# Shaping a minibinder for Stage V sporulation protein S

Target, Stage V sporulation protein S: MDVLKVSAKSNPNSVAGALAGVLREQGAAELQAIGAGALNQAVKAVAIARGFVAPGGVDLICIPAFTDVVIDGEERTAIKLIVEPR

Starting minibinder, 92 residues: SLFFLIRFKNAGLSIVIWEDEFADPPKYYIDVRDPDGKVLKQFKITKDLADYVIGIWDKEGSKRKIADVVKDFLKKNGVDINDDNFSVYKIN

Here is the predicted structure of the unmutated complex.
């Protein structure tokens, strides 16, 4: 499953476009967000992506979970959003 | 912030170029990930390299040039990806 990193400064429309592309190619994707601002942008991106894929008959679900991300050999807790068709 | 995803389909690897915006000054990385998204290797990269990749995208949108720059960096750092079957996404 491909991982898309999201930041507080991410453009939700751009993230949604990439997310729709990855979903089309791989059938599922993971967004990773560290902190509340990044998470807000990630959730917005999923909401926008639902609009991008709906004409194709695709209905997305989003499953949040904790995950560890590795930075310089050290782990930091983040939220991942698993995005896949219903 | 900087996020690129490059999927090498034959090699079964994904490459993530990203910025740690919580660092001051910001730090930039290339991750080599397996098909499950597990980080196999992580390389710290310079801001100049990150800006170069952004510049290729902004000026031309050339997915091949970005993949070639990433392959060259990885080869110089001991990871040889010989795969011309790839996708490139700009995340932000």
């Amino acid at each position: 499953m491909d991982v898309l990193k999201v930041s507080a400064k991410s453009n939700p429309n751009s993230v949604a476009g990439a997310l729709a592309g990855v979903l089309r190619e791989q059938g599922a994707a993971e967004l990773q967000a560290i902190g509340a601002g990044a998470l807000n942008q990630a959730v917005k991106a999923v909401a926008i992506a639902r609009g991008f894929v709906a004409p194709g008959g695709v209905d997305l679900i989003c499953i949040p979970a904790f995950t560890d991300v590795v930075i310089d050999g050290e782990e930091r807790t983040a939220i991942k959003l698993i995005v896949e068709p219903r | 912030s900087l996020f690129f995803l490059i999927r090498f389909k034959n090699a079964g690897l994904s490459i993530v170029i990203w910025e740690d915006e919580f660092a001051d000054p910001p730090k930039y990385y290339i991750d080599v990930r397996d098909p499950d998204g597990k980080v196999l290797k992580q390389f710290k990269i310079t801001k100049d390299l990150a800006d170069y990749v952004i510049g290729i995208w902004d000026k031309e949108g050339s997915k091949r040039k970005i993949a070639d720059v990433v392959k060259d960096f990885l080869k110089k750092n001991g990871v040889d990806i010989n795969d011309d079957n790839f996708s490139v996404y700009k995340i932000n």

The binder's strands and loops covered the target's N-terminal segment (Met1 to Ser10), a helical face (Val15 to Gln26), and the stretch from Val70 to Asp72. All structures and outcomes here were predicted by computation, and none was measured.

## The target's N-terminal segment and its surroundings

The first variant had asparagine in place of Arg7 and tyrosine in place of Val16. Arg7 had formed a salt bridge with target Asp2 and touched target Gln26, while Val16 lay against target Lys5. In models of the complex, this variant bound far less favorably than the starting design and was dropped. It could not be placed reliably on the target. Either the lost charge or the added bulk may have been responsible.

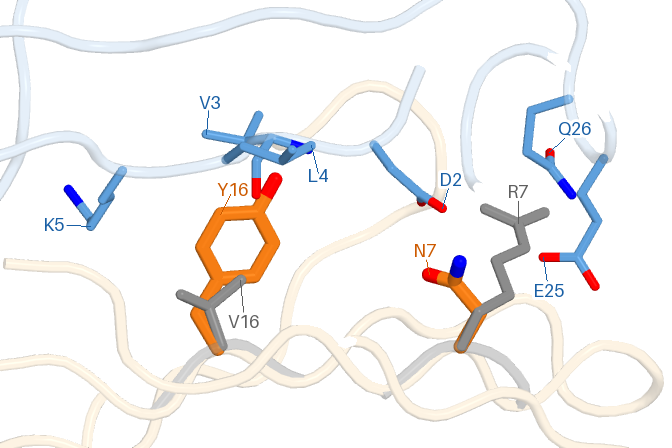
Asparagine in place of Arg7 and tyrosine in place of Val16, overlaid on the earlier pose near target Asp2, Lys5 and Gln26, with old side chains gray, new ones orange and target residues blue. Throughout, dashed lines are the polar contacts of just the one model drawn; the text follows the consensus of the predictions, so the two can differ.

Valine in place of Ile91 shortened a loop side chain that touched target Leu4, Val15 and Ala18. With this substitution, predicted binding appeared greatly diminished, so the starting design stayed. No dependable arrangement emerged to explain why so small a change cost so much in this sequence.

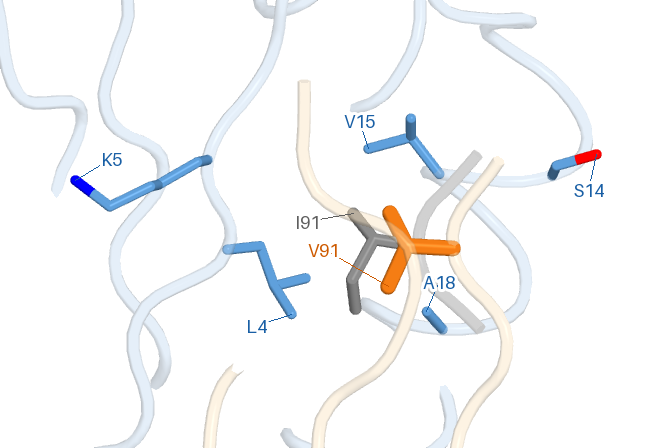
Valine in place of Ile91, near target Leu4, Val15 and Ala18.

Glutamine in place of Leu2 came with phenylalanine in place of Tyr29. Leu2, on strand 1, had no consistent partner, and Tyr29, on strand 3, rested on target Ile71 and Asp72. Judged against the starting design, the pair improved predicted binding, and both were carried forward. Gln2 lay against target Leu4 and Lys5 and hydrogen-bonded to the latter's backbone, while Phe29 kept the ring's contacts. Binder Lys27 also gained a salt bridge to target Asp72. An amide can pair with backbone as leucine's side chain cannot, which may have helped, but neither substitution was tested alone.

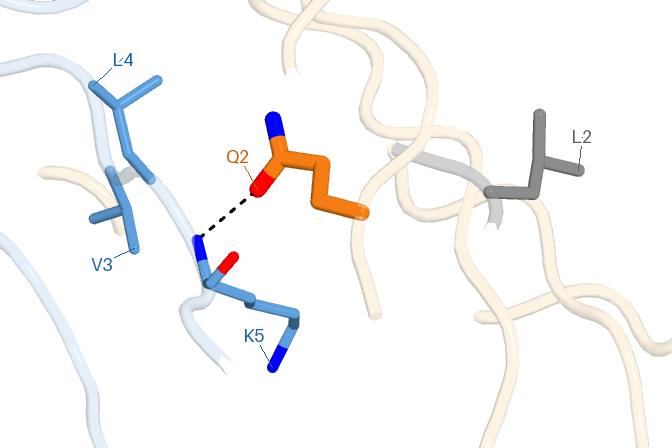
Glutamine in place of Leu2, near target Leu4 and Lys5, with the old binder overlaid on the new pose.

Phenylalanine in place of Leu5 enlarged a strand 1 residue that touched target Asp2 and Leu4. Once it was introduced, the computed verdict was severe impairment relative to the best design so far, and leucine stayed. The ring kept both contacts and reached target Val22, but binder Ile91 lost target Leu4, and binder Glu21 lost its hydrogen bond to target Ser7. The extra bulk probably disturbed the fit elsewhere.

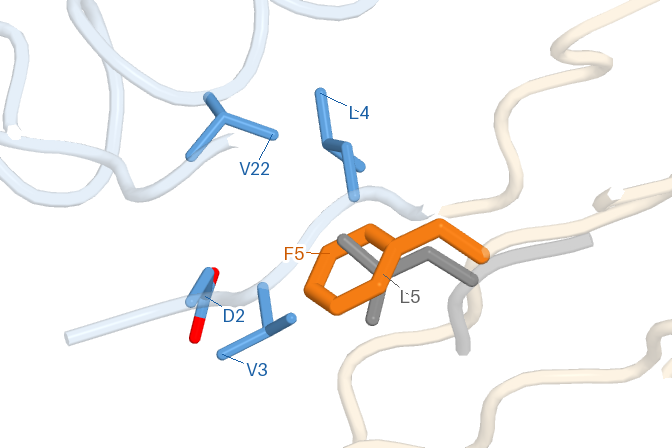
Phenylalanine in place of Leu5, near target Asp2, Leu4 and Val22.

## The binder's C-terminal loop and third strand

Asparagine in place of Phe29 was paired with glutamine in place of Asn92. Phe29 had leaned on target Ile71 and Asp72, and Asn92 had hydrogen-bonded to target Ser10. The predicted call was that binding was sharply down, and neither was kept. The binder's position was uncertain. Losing the ring's broad packing surface was a plausible cause, though inseparable from the other substitution.

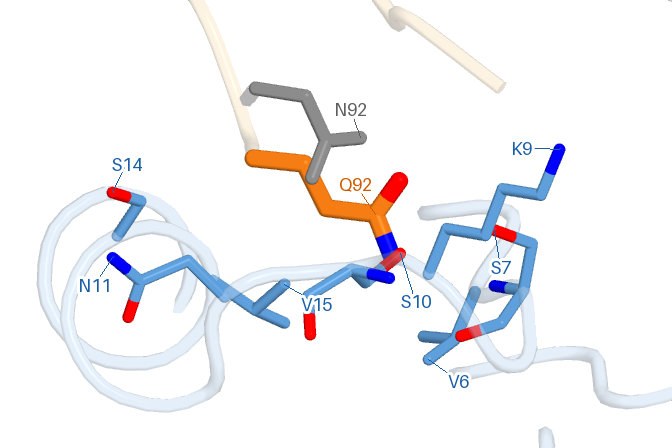
Glutamine in place of Asn92, overlaid on the earlier pose near target Ser10 and Asn11.

Valine in place of Ile91 was tried again, now alongside Gln2 and Phe29, where the isoleucine touched target Leu4 and Val15. On this binder, it was predicted to give tighter binding than the best design so far, and it was adopted. Val91 still touched target Leu4 and formed a backbone-to-backbone hydrogen bond with target Val15. The shorter side chain may have let the main chains approach. Given its earlier result, the benefit apparently depended on the rest of the binder.

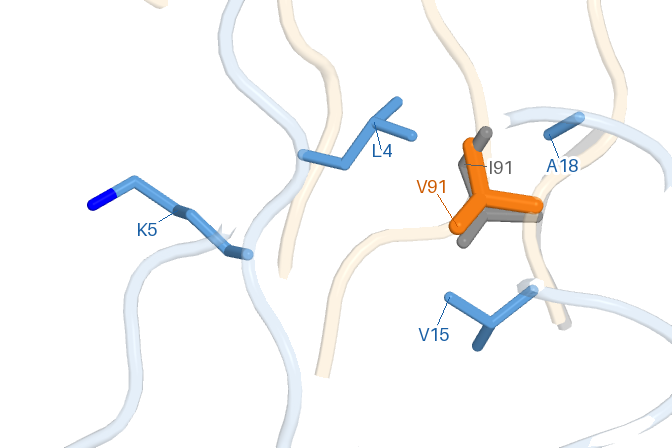
Valine in place of Ile91, beside target Leu4, Val15 and Ala18.

Another variant put lysine in place of both Arg33 and Pro35. Arg33, on strand 3, touched target Val3 and sat near the like-charged target Lys5, while the loop residue Pro35 shared a backbone hydrogen bond with target Met1. In the modelled complex, the variant bound less favorably than the best design so far and was set aside. Lys33 lost the Val3 contact without escaping the nearby positive charge, and Lys35 only grazed Met1. Either loss could have mattered.

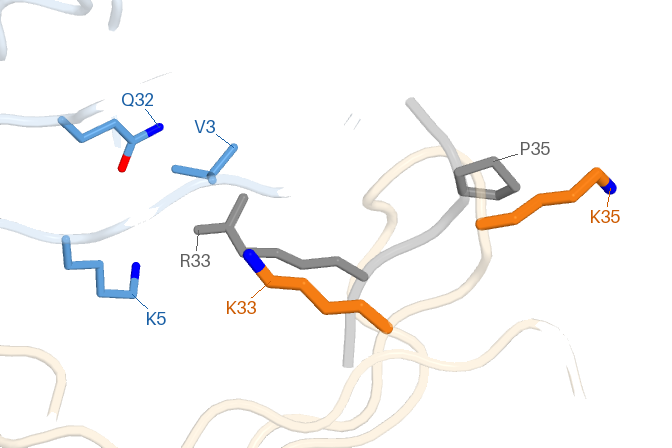
Lysine in place of Arg33 and Pro35, with target Val3, Lys5 and Gln32.

Isoleucine in place of Val91 came with glutamine in place of Asn92. Val91 had touched target Leu4 and bonded to the backbone of target Val15, and Asn92 had hydrogen-bonded to target Ser10 and the backbone of target Asn11. With both substitutions present, predicted binding appeared diminished, and neither was retained. Ile91 touched Leu4 and Val15, and Gln92 still bonded to Ser10, but the bonds to the target's backbone disappeared. Longer side chains may have held the loop too far out.

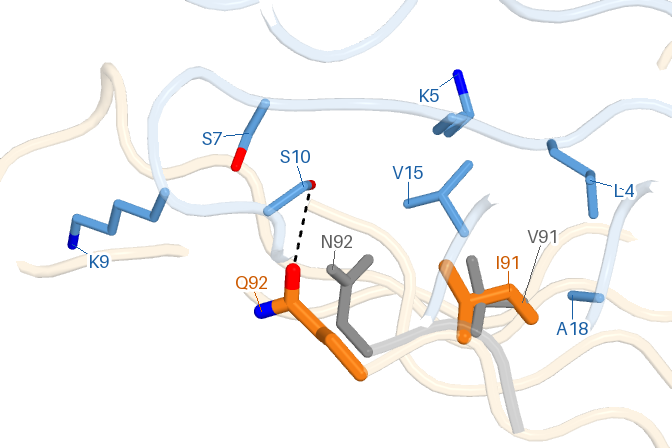
Isoleucine in place of Val91 and glutamine in place of Asn92, near target Leu4, Ser10 and Val15.

## Across the binder's sheet

Glutamine in place of Ser14 and proline in place of Asp31 altered strand residues that only brushed target Asp2 and Lys5, respectively. Judged against the best design so far, they conferred much weaker predicted binding and were discarded. The model settled on no clear arrangement. Proline lacks the backbone NH used in strand pairing, so it may have distorted the sheet, though glutamine could also have contributed.

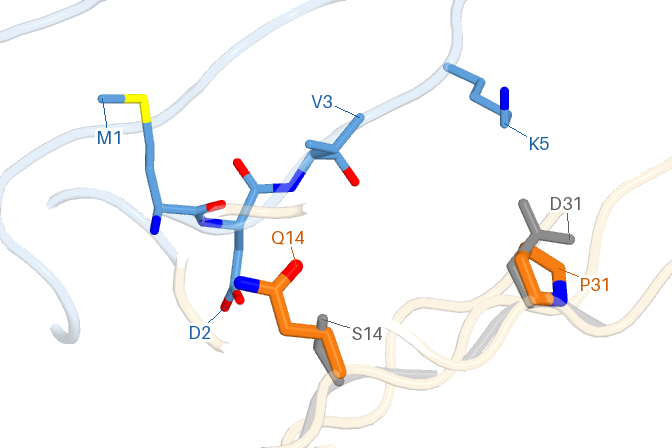
Glutamine in place of Ser14 and proline in place of Asp31, overlaid on the earlier pose near target Asp2 and Lys5.

Tyrosine in place of Arg7 accompanied isoleucine in place of Pro35. Arg7 had engaged target Asp2 and Gln26, and Pro35 the backbone of target Met1. With the pair introduced, the computed verdict was a large impairment, so the best design so far stood. No trustworthy contacts could be read. Both variants lacking Arg7 fared badly, suggesting that its charge suited this spot, but each carried a second substitution.

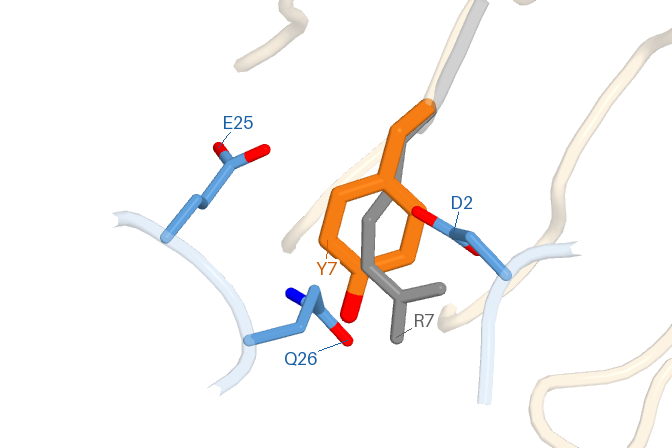
Tyrosine in place of Arg7, overlaid on the earlier pose near target Asp2, Glu25 and Gln26.

Tyrosine in place of Phe29 was combined with glutamine in place of Asn92. Here Phe29 rested on target Asp72, and Asn92 bonded to target Ser10 and Asn11. The call was that predicted binding was far down, and the pair was dropped. Tyr29 touched target Ile71 instead, Gln92 met Ser10 without a hydrogen bond, and binder Val91 lost its backbone bond to target Val15. The terminal loop seemed to have loosened, through either substitution or both.

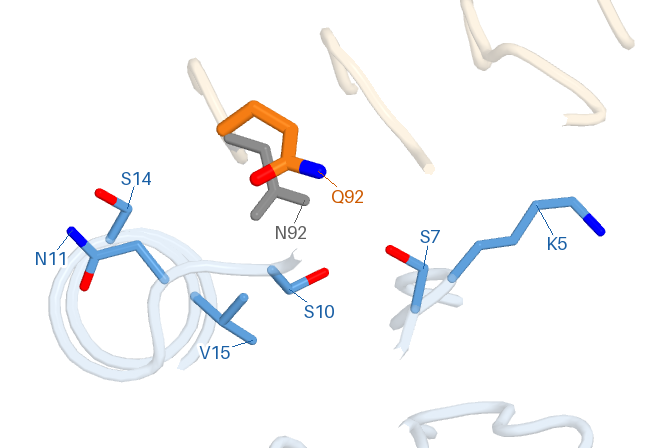
Glutamine in place of Asn92, near target Ser10, Asn11 and Val15.

Histidine in place of Gln42 changed a strand 4 residue that hydrogen-bonded to the backbone of target Val70 and Asp72. This binder was predicted to hold the target far more loosely than the best design so far, and glutamine remained. His42 found no lasting partner, and binder Phe29 lost target Asp72. A rigid ring probably could not reproduce the reach and geometry of glutamine's amide, which both donates and accepts hydrogen bonds.

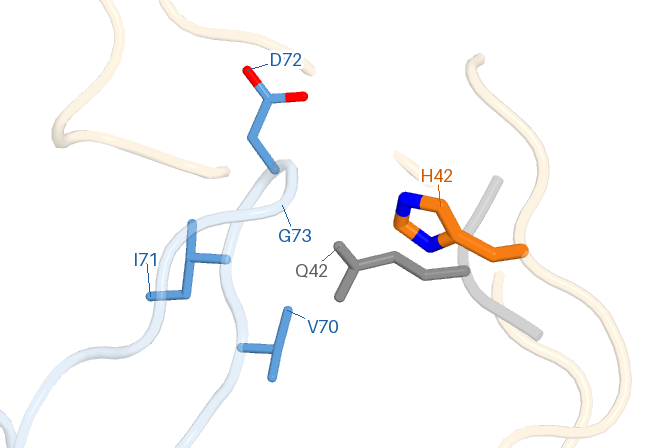
Histidine in place of Gln42, near target Val70, Ile71 and Asp72.

Tyrosine in place of Lys9 came with glycine in place of Phe29. The loop residue Lys9 had formed a salt bridge with target Glu25, and Phe29 had touched target Asp72. In models of the complex, this variant bound far less favorably than the best design so far and was not kept. Its placement was unresolved. The missing charge, the missing ring or glycine's flexibility within a strand could each have contributed.

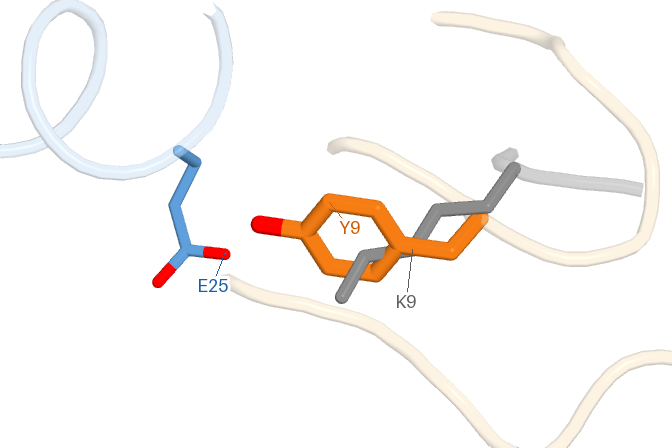
Tyrosine in place of Lys9, near target Glu25.

## The rim of the interface

Lysine in place of Pro35, whose backbone bonded to target Met1, was then tested alone. In its presence, predicted binding appeared essentially unaffected, and proline stayed. Lys35 made the same bond, which needs no particular side chain. This pointed to the replacement of Arg33, alone or in combination, as the likely liability in the double-lysine variant.

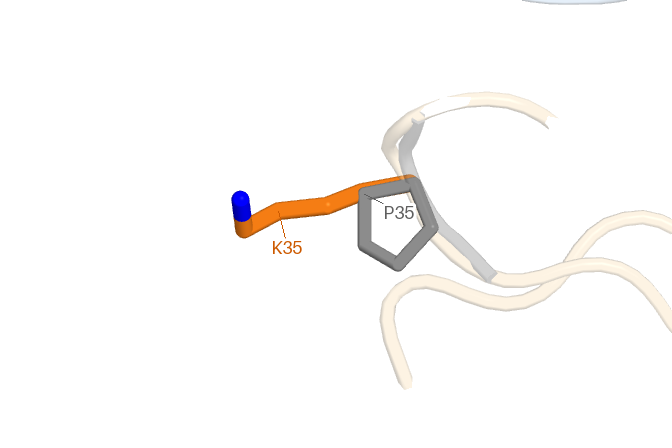
Lysine in place of Pro35, with no target residue near enough to draw.

Serine in place of Val16 altered a strand 2 residue in glancing contact with target Val3 and Lys5. Judged against the best design so far, it conferred improved predicted binding and was carried forward. Ser16 only brushed Val3, and binder Gln2 lost its contact with target Leu4, so the contacts did not explain the gain. A small polar group may simply have suited this loosely packed spot.

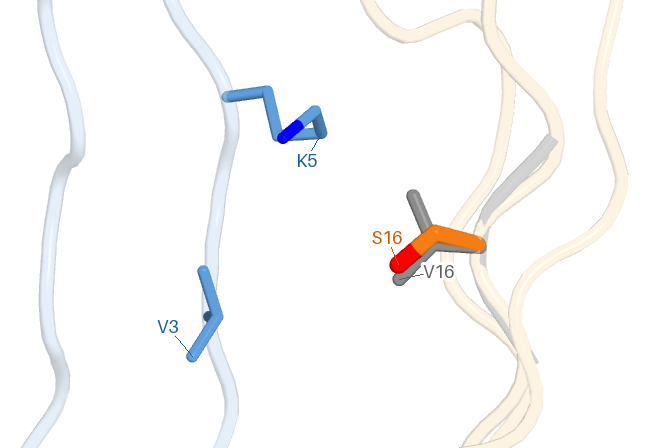
Serine in place of Val16, near target Val3 and Lys5.

Arginine in place of Lys90 changed a strand 5 residue that scarcely reached target Ser14 and Ala18. When it was introduced, the computed verdict was no appreciable change, and lysine was retained. Arg90 made the same faint contacts, consistent with a charge-preserving swap at a peripheral position.

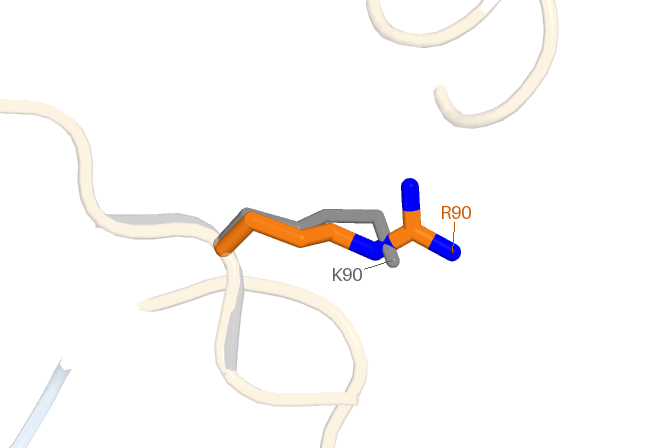
Arginine in place of Lys90, with no target residue near enough to draw.

## The whole interface

The best design overall had glutamine in place of Leu2, serine in place of Val16, phenylalanine in place of Tyr29 and valine in place of Ile91. Its predicted binding was far better than that of the starting design, and its interface was modelled with confidence.

Its sequence: SQFFLIRFKNAGLSISIWEDEFADPPKYFIDVRDPDGKVLKQFKITKDLADYVIGIWDKEGSKRKIADVVKDFLKKNGVDINDDNFSVYKVN

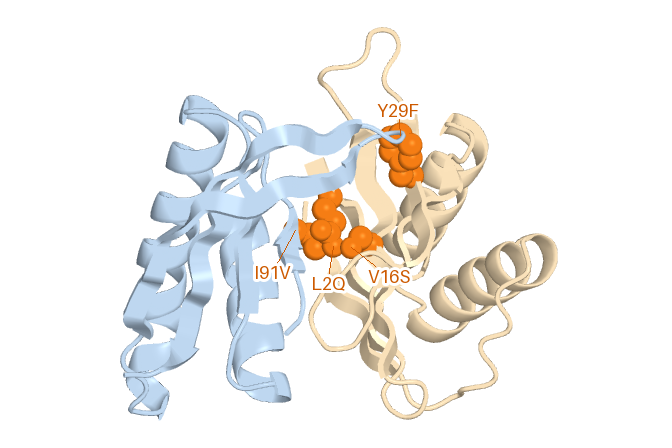
The final complex, with the target pale blue, the binder pale orange and the side chains that differ from the start as orange spheres.

The predictions favored a binder that hydrogen-bonded to the target's exposed backbone: Gln42 to target Val70 and Asp72, Gln2 to target Lys5, and a compact Val91 and Asn92 to target Val15 and Asn11. Single substitutions supported Gln42 and Val91, the latter only once Gln2 and Phe29 were present. They also favored a moderately sized leucine at binder position 5 and a small serine at 16.

Less direct evidence favored phenylalanine at binder position 29 against target Ile71 and Asp72, arginine at 33 against target Val3, and positive side chains at 7 and 9 near target Gln26 and Glu25. The binder's aromatic Trp18, Phe22 and Tyr89 also lined the interface but were never varied, while position 35 tolerated lysine and position 90 arginine. The models argued against an aromatic ring at 5 and histidine at 42 and, more tentatively, against a longer side chain at 92 or proline or glycine within the third strand.